# A Helical Minibinder for a Nocardia Putative Transcriptional Regulator

The target was a putative transcriptional regulator from Nocardia, or possibly one domain of it.

Target sequence: MDFVNQRVSENAATPFTTVMARVAAAEMAVLDLLARVPWLTVTQLAAEIELDQWVVRWAVIRLGTQRLIERRGGPDTDAWRITWRGKAFLKQIARDLEPRGRT

The site was largely helical and hydrophobic. One stretch of the target supplied Pro15, Phe16, Val19 and Met20, and another Trp54, Val55, Trp58 and Ile61, with Arg22, Arg57 and Arg62 adding positive charge. A 74-residue minibinder met this surface mainly through its first two helices.

Starting design: SRKEFVKETINAFLQLKTATYEQKEDIVGVVRNFLGGEAKFQEIVRRLEEILAEPDPDLEAMKALLREALALLN

This is the structural model for those sequences.
């Protein structure tokens, strides 16, 4: 049992929160990867991240809805890149995770 | 597979006794994006979108529609 997820266990250990946690983890992995390599397809992202394609596809859709990543050209293209908003979001998360001290 | 991910996610949602607005948005998003291109699901998607547009989306009404979607997936 994972001590980090004790709240999940108490919240009825619901399968829905487990599914959404997998999606959230995929979102971060996708952003990190696209910050380094532009124009990857969902298939390429899923292969590199080593997660189920459909979890990654939903993560990509959620990121796109938030405009953190964008699709090439139109809705029928399958290649994605990170936006300036996505890069800014990653910088903000990096700041929030590192001790900054109040000096 | 697509069908398996959607079925897992719907079944997981059906076990919730309460749901936040974000959780309701999430399940509708999954159904819309992964099933909404198929004609047999389009009315279910439309009804779910109508419920989601309400100030306090009716969880039991959503679950009923999601059970219909599950039946069509099986």
């Amino acid at each position: 049992m994972d001590f980090v997820n004790q709240r999940v266990s108490e919240n009825a250990a619901t399968p829905f929160t487990t599914v959404m946690a997998r999606v959230a983890a995929a979102e971060m992995a996708v952003l990190d990867l696209l910050a380094r390599v532009p124009w990857l397809t969902v298939t390429q992202l899923a292969a590199e991240i080593e997660l189920d394609q459909w979890v990654v596809r939903w993560a990509v859709i959620r990121l796109g809805t938030q405009r953190l990543i964008e699709r090439r050209g139109g809705p029928d293209t399958d290649a994605w890149r990170i936006t300036w908003r996505g890069k800014a979001f990653l910088k903000q998360i990096a700041r929030d995770l590192e001790p900054r001290g109040r000096t | 597979s697509r069908k398996e991910f959607v079925k897992e996610t719907i079944n997981a949602f059906l076990q919730l006794k309460t749901a936040t607005y974000e959780q309701k948005e999430d399940i509708v998003g999954v159904v819309r994006n992964f099933l909404g291109g198929e004609a047999k699901f389009q009315e279910i998607v439309r009804r779910l979108e109508e419920i989601l547009a309400e100030p306090d989306p009716d969880l039991e009404a959503m679950k009923a529609l999601l059970r219909e979607a599950l039946a069509l997936l099986n």

All structures and effects on binding described here were computed rather than measured.

## 1. F5L/Q15E

Given F5L/Q15E, the model expected improved binding. In the binder's first helix, Leu5 kept the old phenylalanine's contacts with target Trp54 and Val55 but gave up Trp58, which binder Thr9 now reached. Glu15 only grazed target Pro15, where glutamine had rested against it. The smaller leucine may have let the helix settle, although neither replacement was tested alone. Both were carried forward.

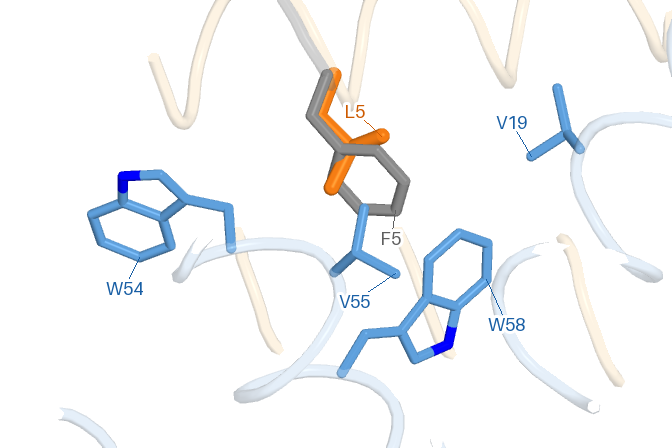
F5L near target Trp54, Val55 and Trp58, with the old side chain gray, the new one orange and target residues blue. Each close-up shows one of several predicted models, with close polar atoms joined by dashes; the text follows the consensus of the predictions, so the two can differ.

## 2. D26W

Under the D26W variant, interaction with the target was predicted to be strongly disfavoured. In the second helix, Asp26 had touched target Met20 and formed a salt bridge with Arg62. Tryptophan lost that charge pairing but spread across Phe16, Val19, Met20, Val23, Trp58 and Arg62. Meanwhile, binder Leu5 left target Val55, and binder Glu8 left Val19 and Arg22, suggesting that the bulky indole displaced the first helix.

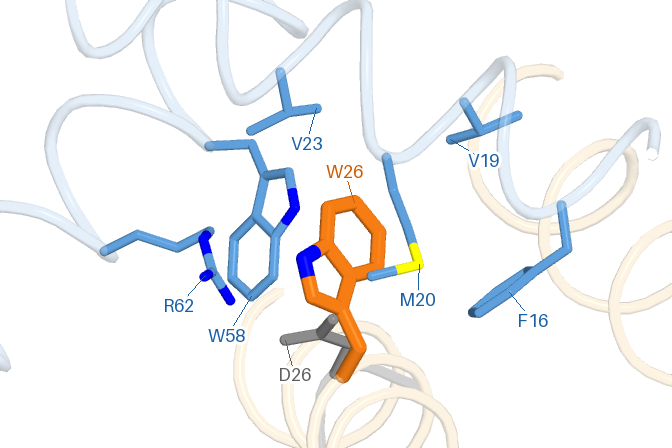
D26W among target Phe16, Met20, Trp58 and Arg62.

## 3. R2E/D26G

The bottom line on R2E/D26G was much poorer predicted binding. Binder Arg2 had lain against target Trp54, a favourable pairing of cation and aromatic ring, while glycine removed the side chain that had bridged to target Arg62. The model could not place this binder reliably, and either replacement could have been responsible.

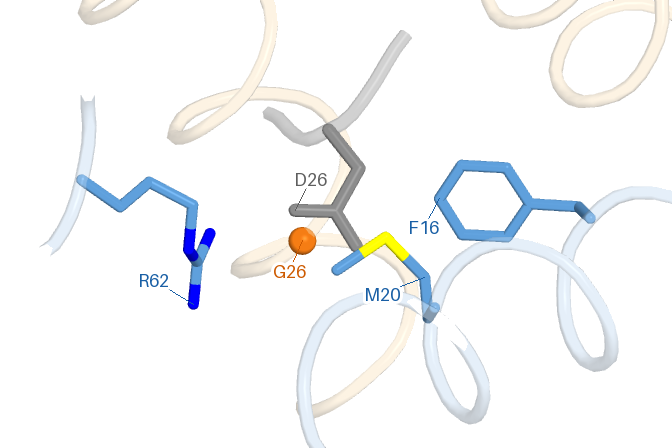
D26G near target Phe16, Met20 and Arg62.

## 4. T9M

Benchmarked against the best design so far, T9M ranked far lower for predicted binding. Thr9, in the first helix, had touched target Phe16, Val19 and Trp58, whereas methionine touched only Val19. A long side chain may have fitted poorly where a compact one sat between the two stretches of the site.

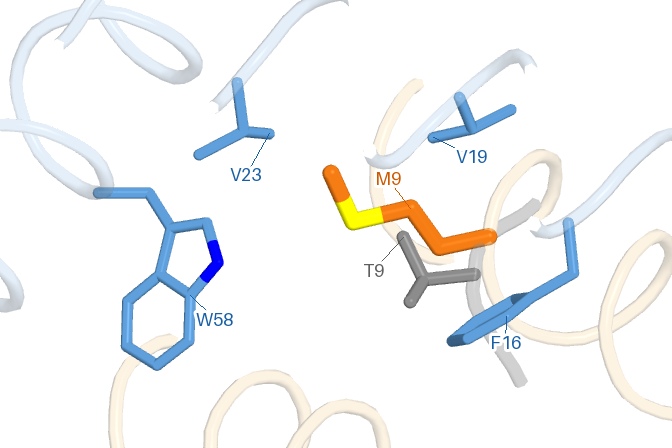
T9M near target Phe16, Val19 and Trp58.

## 5. D26Y

Taken alone, D26Y was predicted to bind more tightly than the best design so far. Tyrosine exchanged the aspartate's salt bridge for packing against target Phe16, Met20, Trp58 and Arg62, and formed a hydrogen bond with Trp58. Binder Ile27 and Asn33 gained contact with Phe16 and Trp58 respectively, while Thr9 withdrew from both. The phenol ring apparently filled the space without the indole's bulk and placed a polar group usefully. D26Y was carried forward.

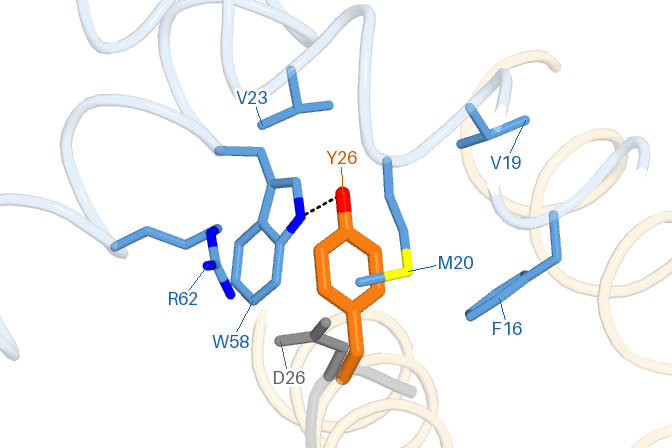
D26Y among target Phe16, Met20, Trp58 and Arg62.

## 6. L16E/M62I

Given L16E/M62I, the model expected essentially unaltered binding. In the loop after the first helix, Glu16 preserved leucine's packing against target Thr14 and Phe16 and added a hydrogen bond to Thr14. The cost of taking a carboxylate partly out of water may have offset that bond. Binder position 62, in the fourth helix, had no lasting target contact with either side chain. Neither replacement was kept.

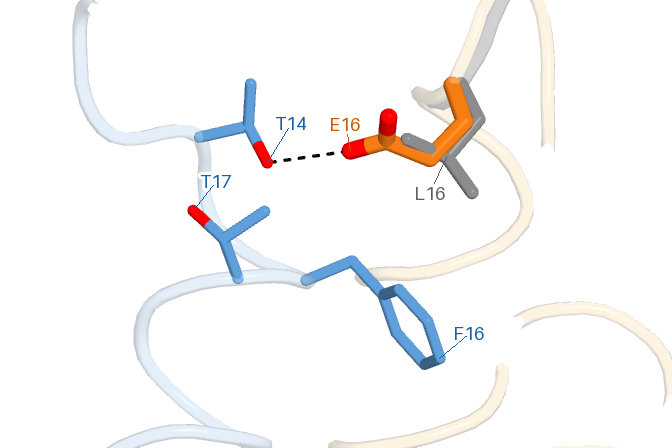
L16E beside target Thr14, Phe16 and Thr17.

## 7. L16E/V30F

Under the L16E/V30F variant, the predicted interaction was largely unaffected. Binder Glu16 again formed a hydrogen bond with target Thr14. In the second helix, Phe30 lay against target Trp58 as valine had, while binder Phe34 lost touch with Arg57. The larger ring seemed to be accommodated without finding a new partner, and the pair was set aside.

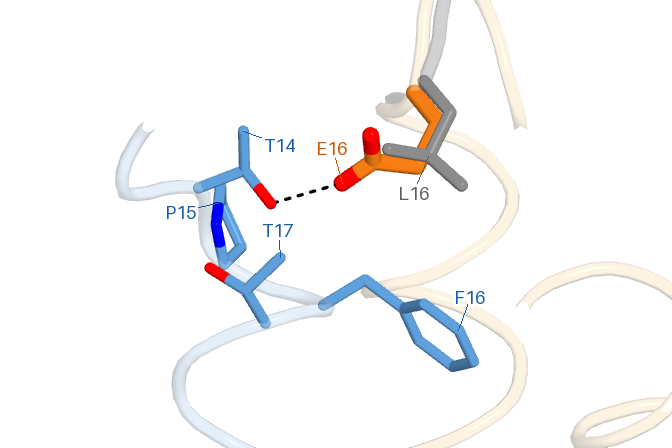
L16E near target Thr14, Pro15, Phe16 and Thr17.

## 8. F13I

The bottom line on F13I was far poorer predicted binding. Binder Phe13, in the first helix, had packed against target Phe16, and with isoleucine the model found no dependable arrangement of the complex. Hydrophobicity alone appeared insufficient: the flat ring may have been needed to meet the target's ring or to support the binder's own fold.

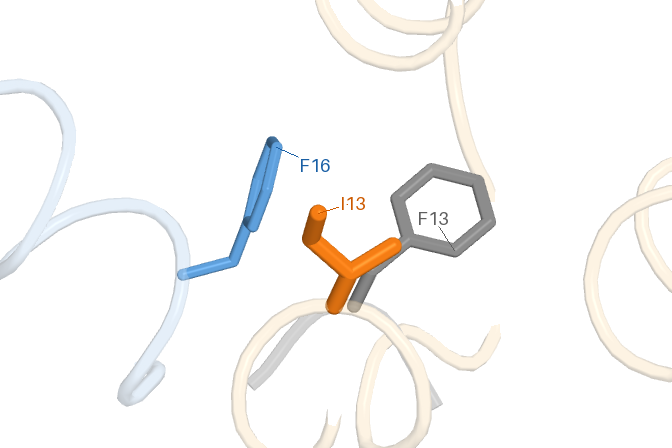
F13I beside target Phe16, with the variant laid onto the earlier design's pose.

## 9. F34I

Benchmarked against the best design so far, F34I ranked lower for predicted binding. From the second helix, Phe34 had spanned target Trp54, Arg57, Trp58 and Ile61, but isoleucine reached only Trp54. The shorter, branched side chain probably could not cover this broad patch as an aromatic face did.

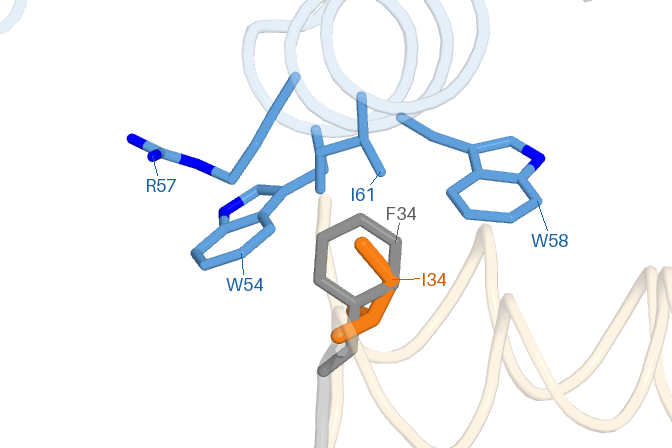
F34I near target Trp54, Arg57, Trp58 and Ile61.

## 10. A69I

Taken alone, A69I was predicted to bind about as tightly as the best design so far. Neither alanine nor isoleucine at this fourth-helix position made lasting contact with the target, so the added hydrophobic surface presumably had nothing to offer the interface. Alanine was retained.

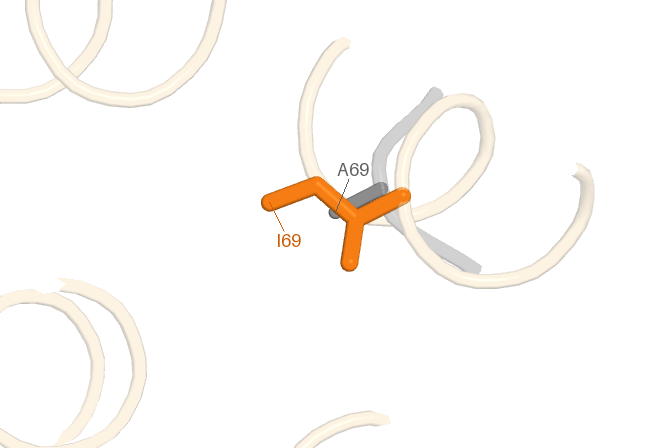
A69I, with no target residue close enough to be drawn.

## 11. L16M

Given L16M, the model expected little change in binding. Methionine in the binder's loop kept leucine's contact with target Phe16 but lost Thr14, while binder Thr9 and Gln23 picked up Phe16 and Met20 respectively. Together with the glutamate variants, this suggested a tolerant position. Leucine stayed.

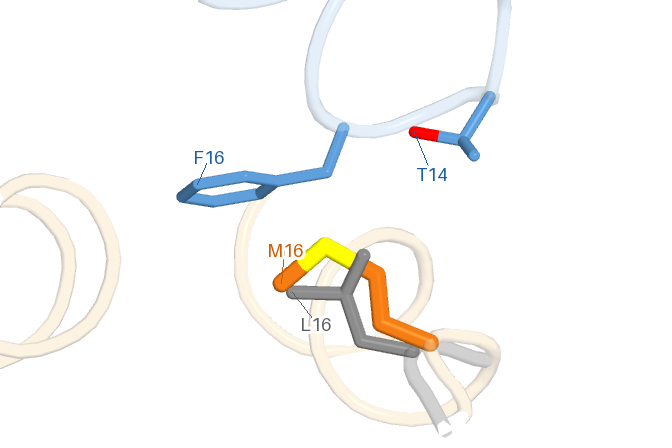
L16M beside target Thr14 and Phe16.

## 12. Y26G

Under the Y26G variant, interaction with the target was predicted to be heavily disfavoured. Glycine removed the ring that had linked target Phe16 and Met20 to Trp58 and Arg62, along with its hydrogen bond, and no reliable complex emerged. It probably left a gap in the interface and may also have loosened the second helix.

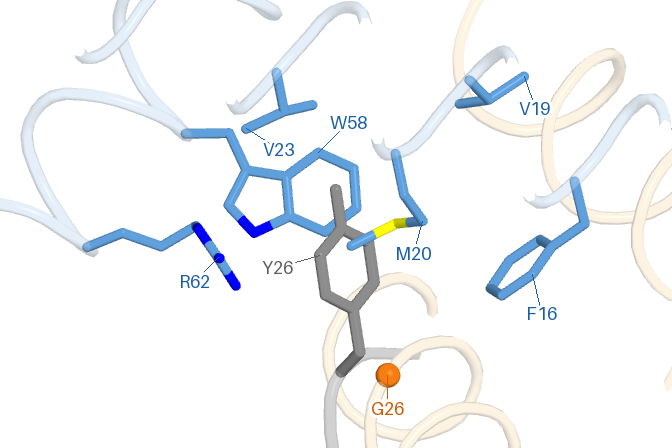
Y26G among target Phe16, Met20, Trp58 and Arg62.

## 13. E22D/F34A

The bottom line on E22D/F34A was much weaker predicted binding. Binder Glu22, in the second helix, had only brushed target Met20, and aspartate made no lasting contact. Ala34 gave up target Arg57, Trp58 and Ile61 and scarcely reached Trp54. Binder Glu8, Ala12 and Leu16 also lost contacts. In light of F34I, the missing ring was the likelier cause, though this pair did not isolate it.

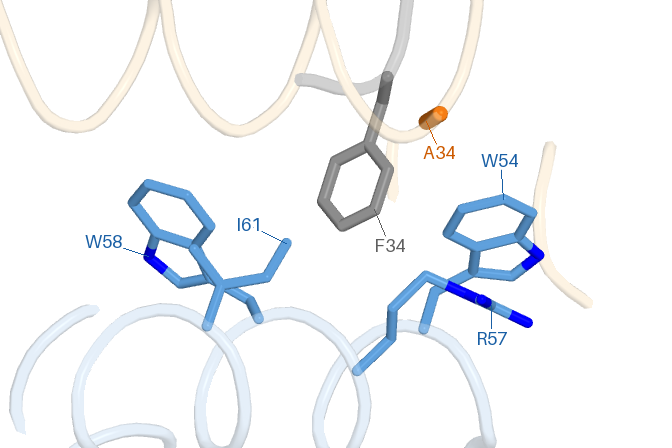
F34A near target Trp54, Arg57, Trp58 and Ile61.

## 14. Y26W/F34M

Benchmarked against the best design so far, Y26W/F34M ranked far lower for predicted binding. Binder Trp26 extended to target Val19 and Val23 but lacked tyrosine's hydrogen bond to Trp58. Met34 merely grazed target Ile61, leaving the patch that phenylalanine had covered. Earlier variants suggested that both replacements could have contributed.

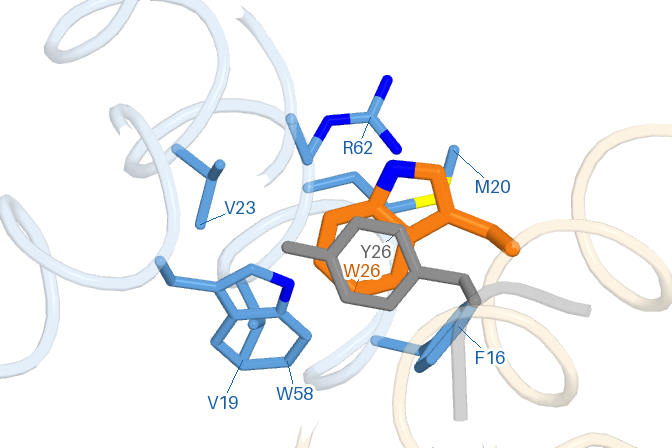
Y26W among target Phe16, Val19, Met20, Val23, Trp58 and Arg62.

## 15. E8G/V30F

Taken together, E8G/V30F were predicted to leave binding about as tight as in the best design so far. Glycine removed the first helix's salt bridge from Glu8 to target Arg22, along with that residue's contact with Val19. Binder Phe30 again rested on target Trp58. The salt bridge thus appeared dispensable, perhaps because water competed for its charges, although compensation by Phe30 could not be excluded. The pair was not adopted.

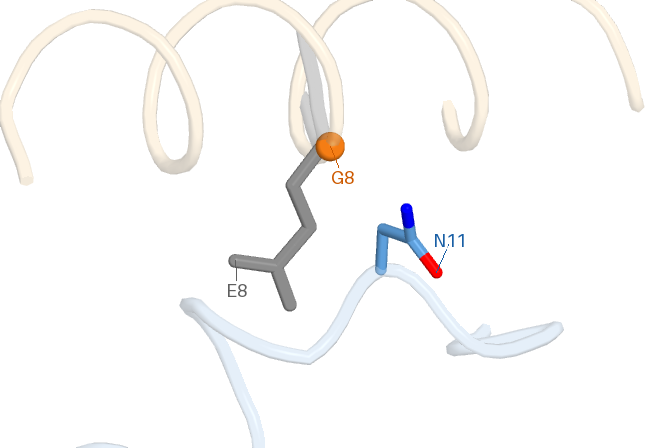
E8G near target Asn11, with the old binder laid onto the new pose.

## 16. L5M/A12V

Given L5M/A12V, the model expected greatly diminished binding. In the first helix, Leu5 had packed against target Trp54 and Val55, and Ala12 against Pro15 and Phe16. The variant could not be positioned with confidence. Valine may have crowded a close approach suited to alanine, but its effect could not be separated from that of methionine.

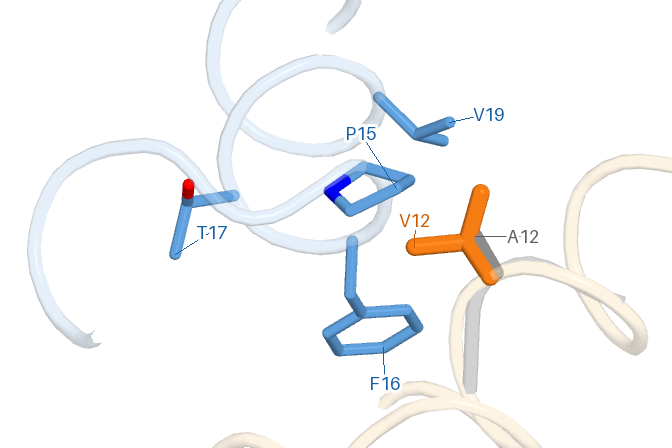
A12V near target Pro15, Phe16 and Val19, with the variant laid onto the earlier design's pose.

## What the target wants from a binder

The best design overall carried F5L/Q15E/D26Y. It ranked far above the starting design for predicted binding, with a confidently modelled interface.

Final design: SRKELVKETINAFLELKTATYEQKEYIVGVVRNFLGGEAKFQEIVRRLEEILAEPDPDLEAMKALLREALALLN

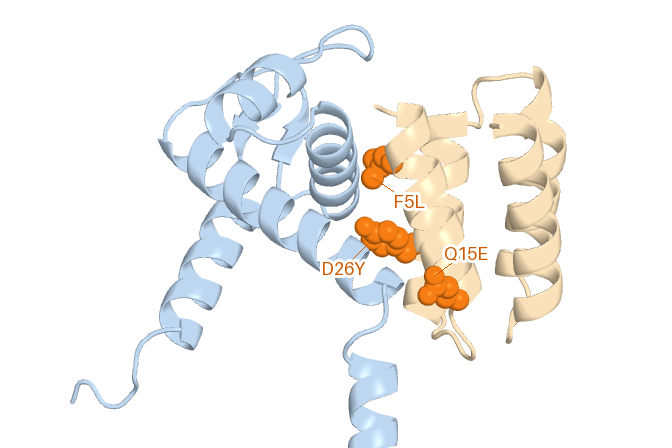
The whole final complex, with the target pale blue, the binder pale orange and side chains that differ from the start as orange spheres.

The predictions favoured well-fitted aromatic residues at three binder positions: Phe13 against target Phe16, Phe34 across Trp54, Arg57, Trp58 and Ile61, and Tyr26 between the two stretches of the site, hydrogen-bonded to Trp58. They also favoured compact Thr9 beside target Val19. Leu5 against target Trp54 and Val55, and Ala12 against Pro15 and Phe16, belonged to the preferred arrangement, although neither position was tested alone.

Binder positions 8, 16 and 30 appeared more permissive, and replacements in the fourth helix brought no predicted gain. The predictions argued against tryptophan or glycine at position 26, methionine at 9, and aliphatic substitutes for the rings at 13 and 34. On this surface, they favoured side chains of matching size and shape over ones that simply touched more of the target.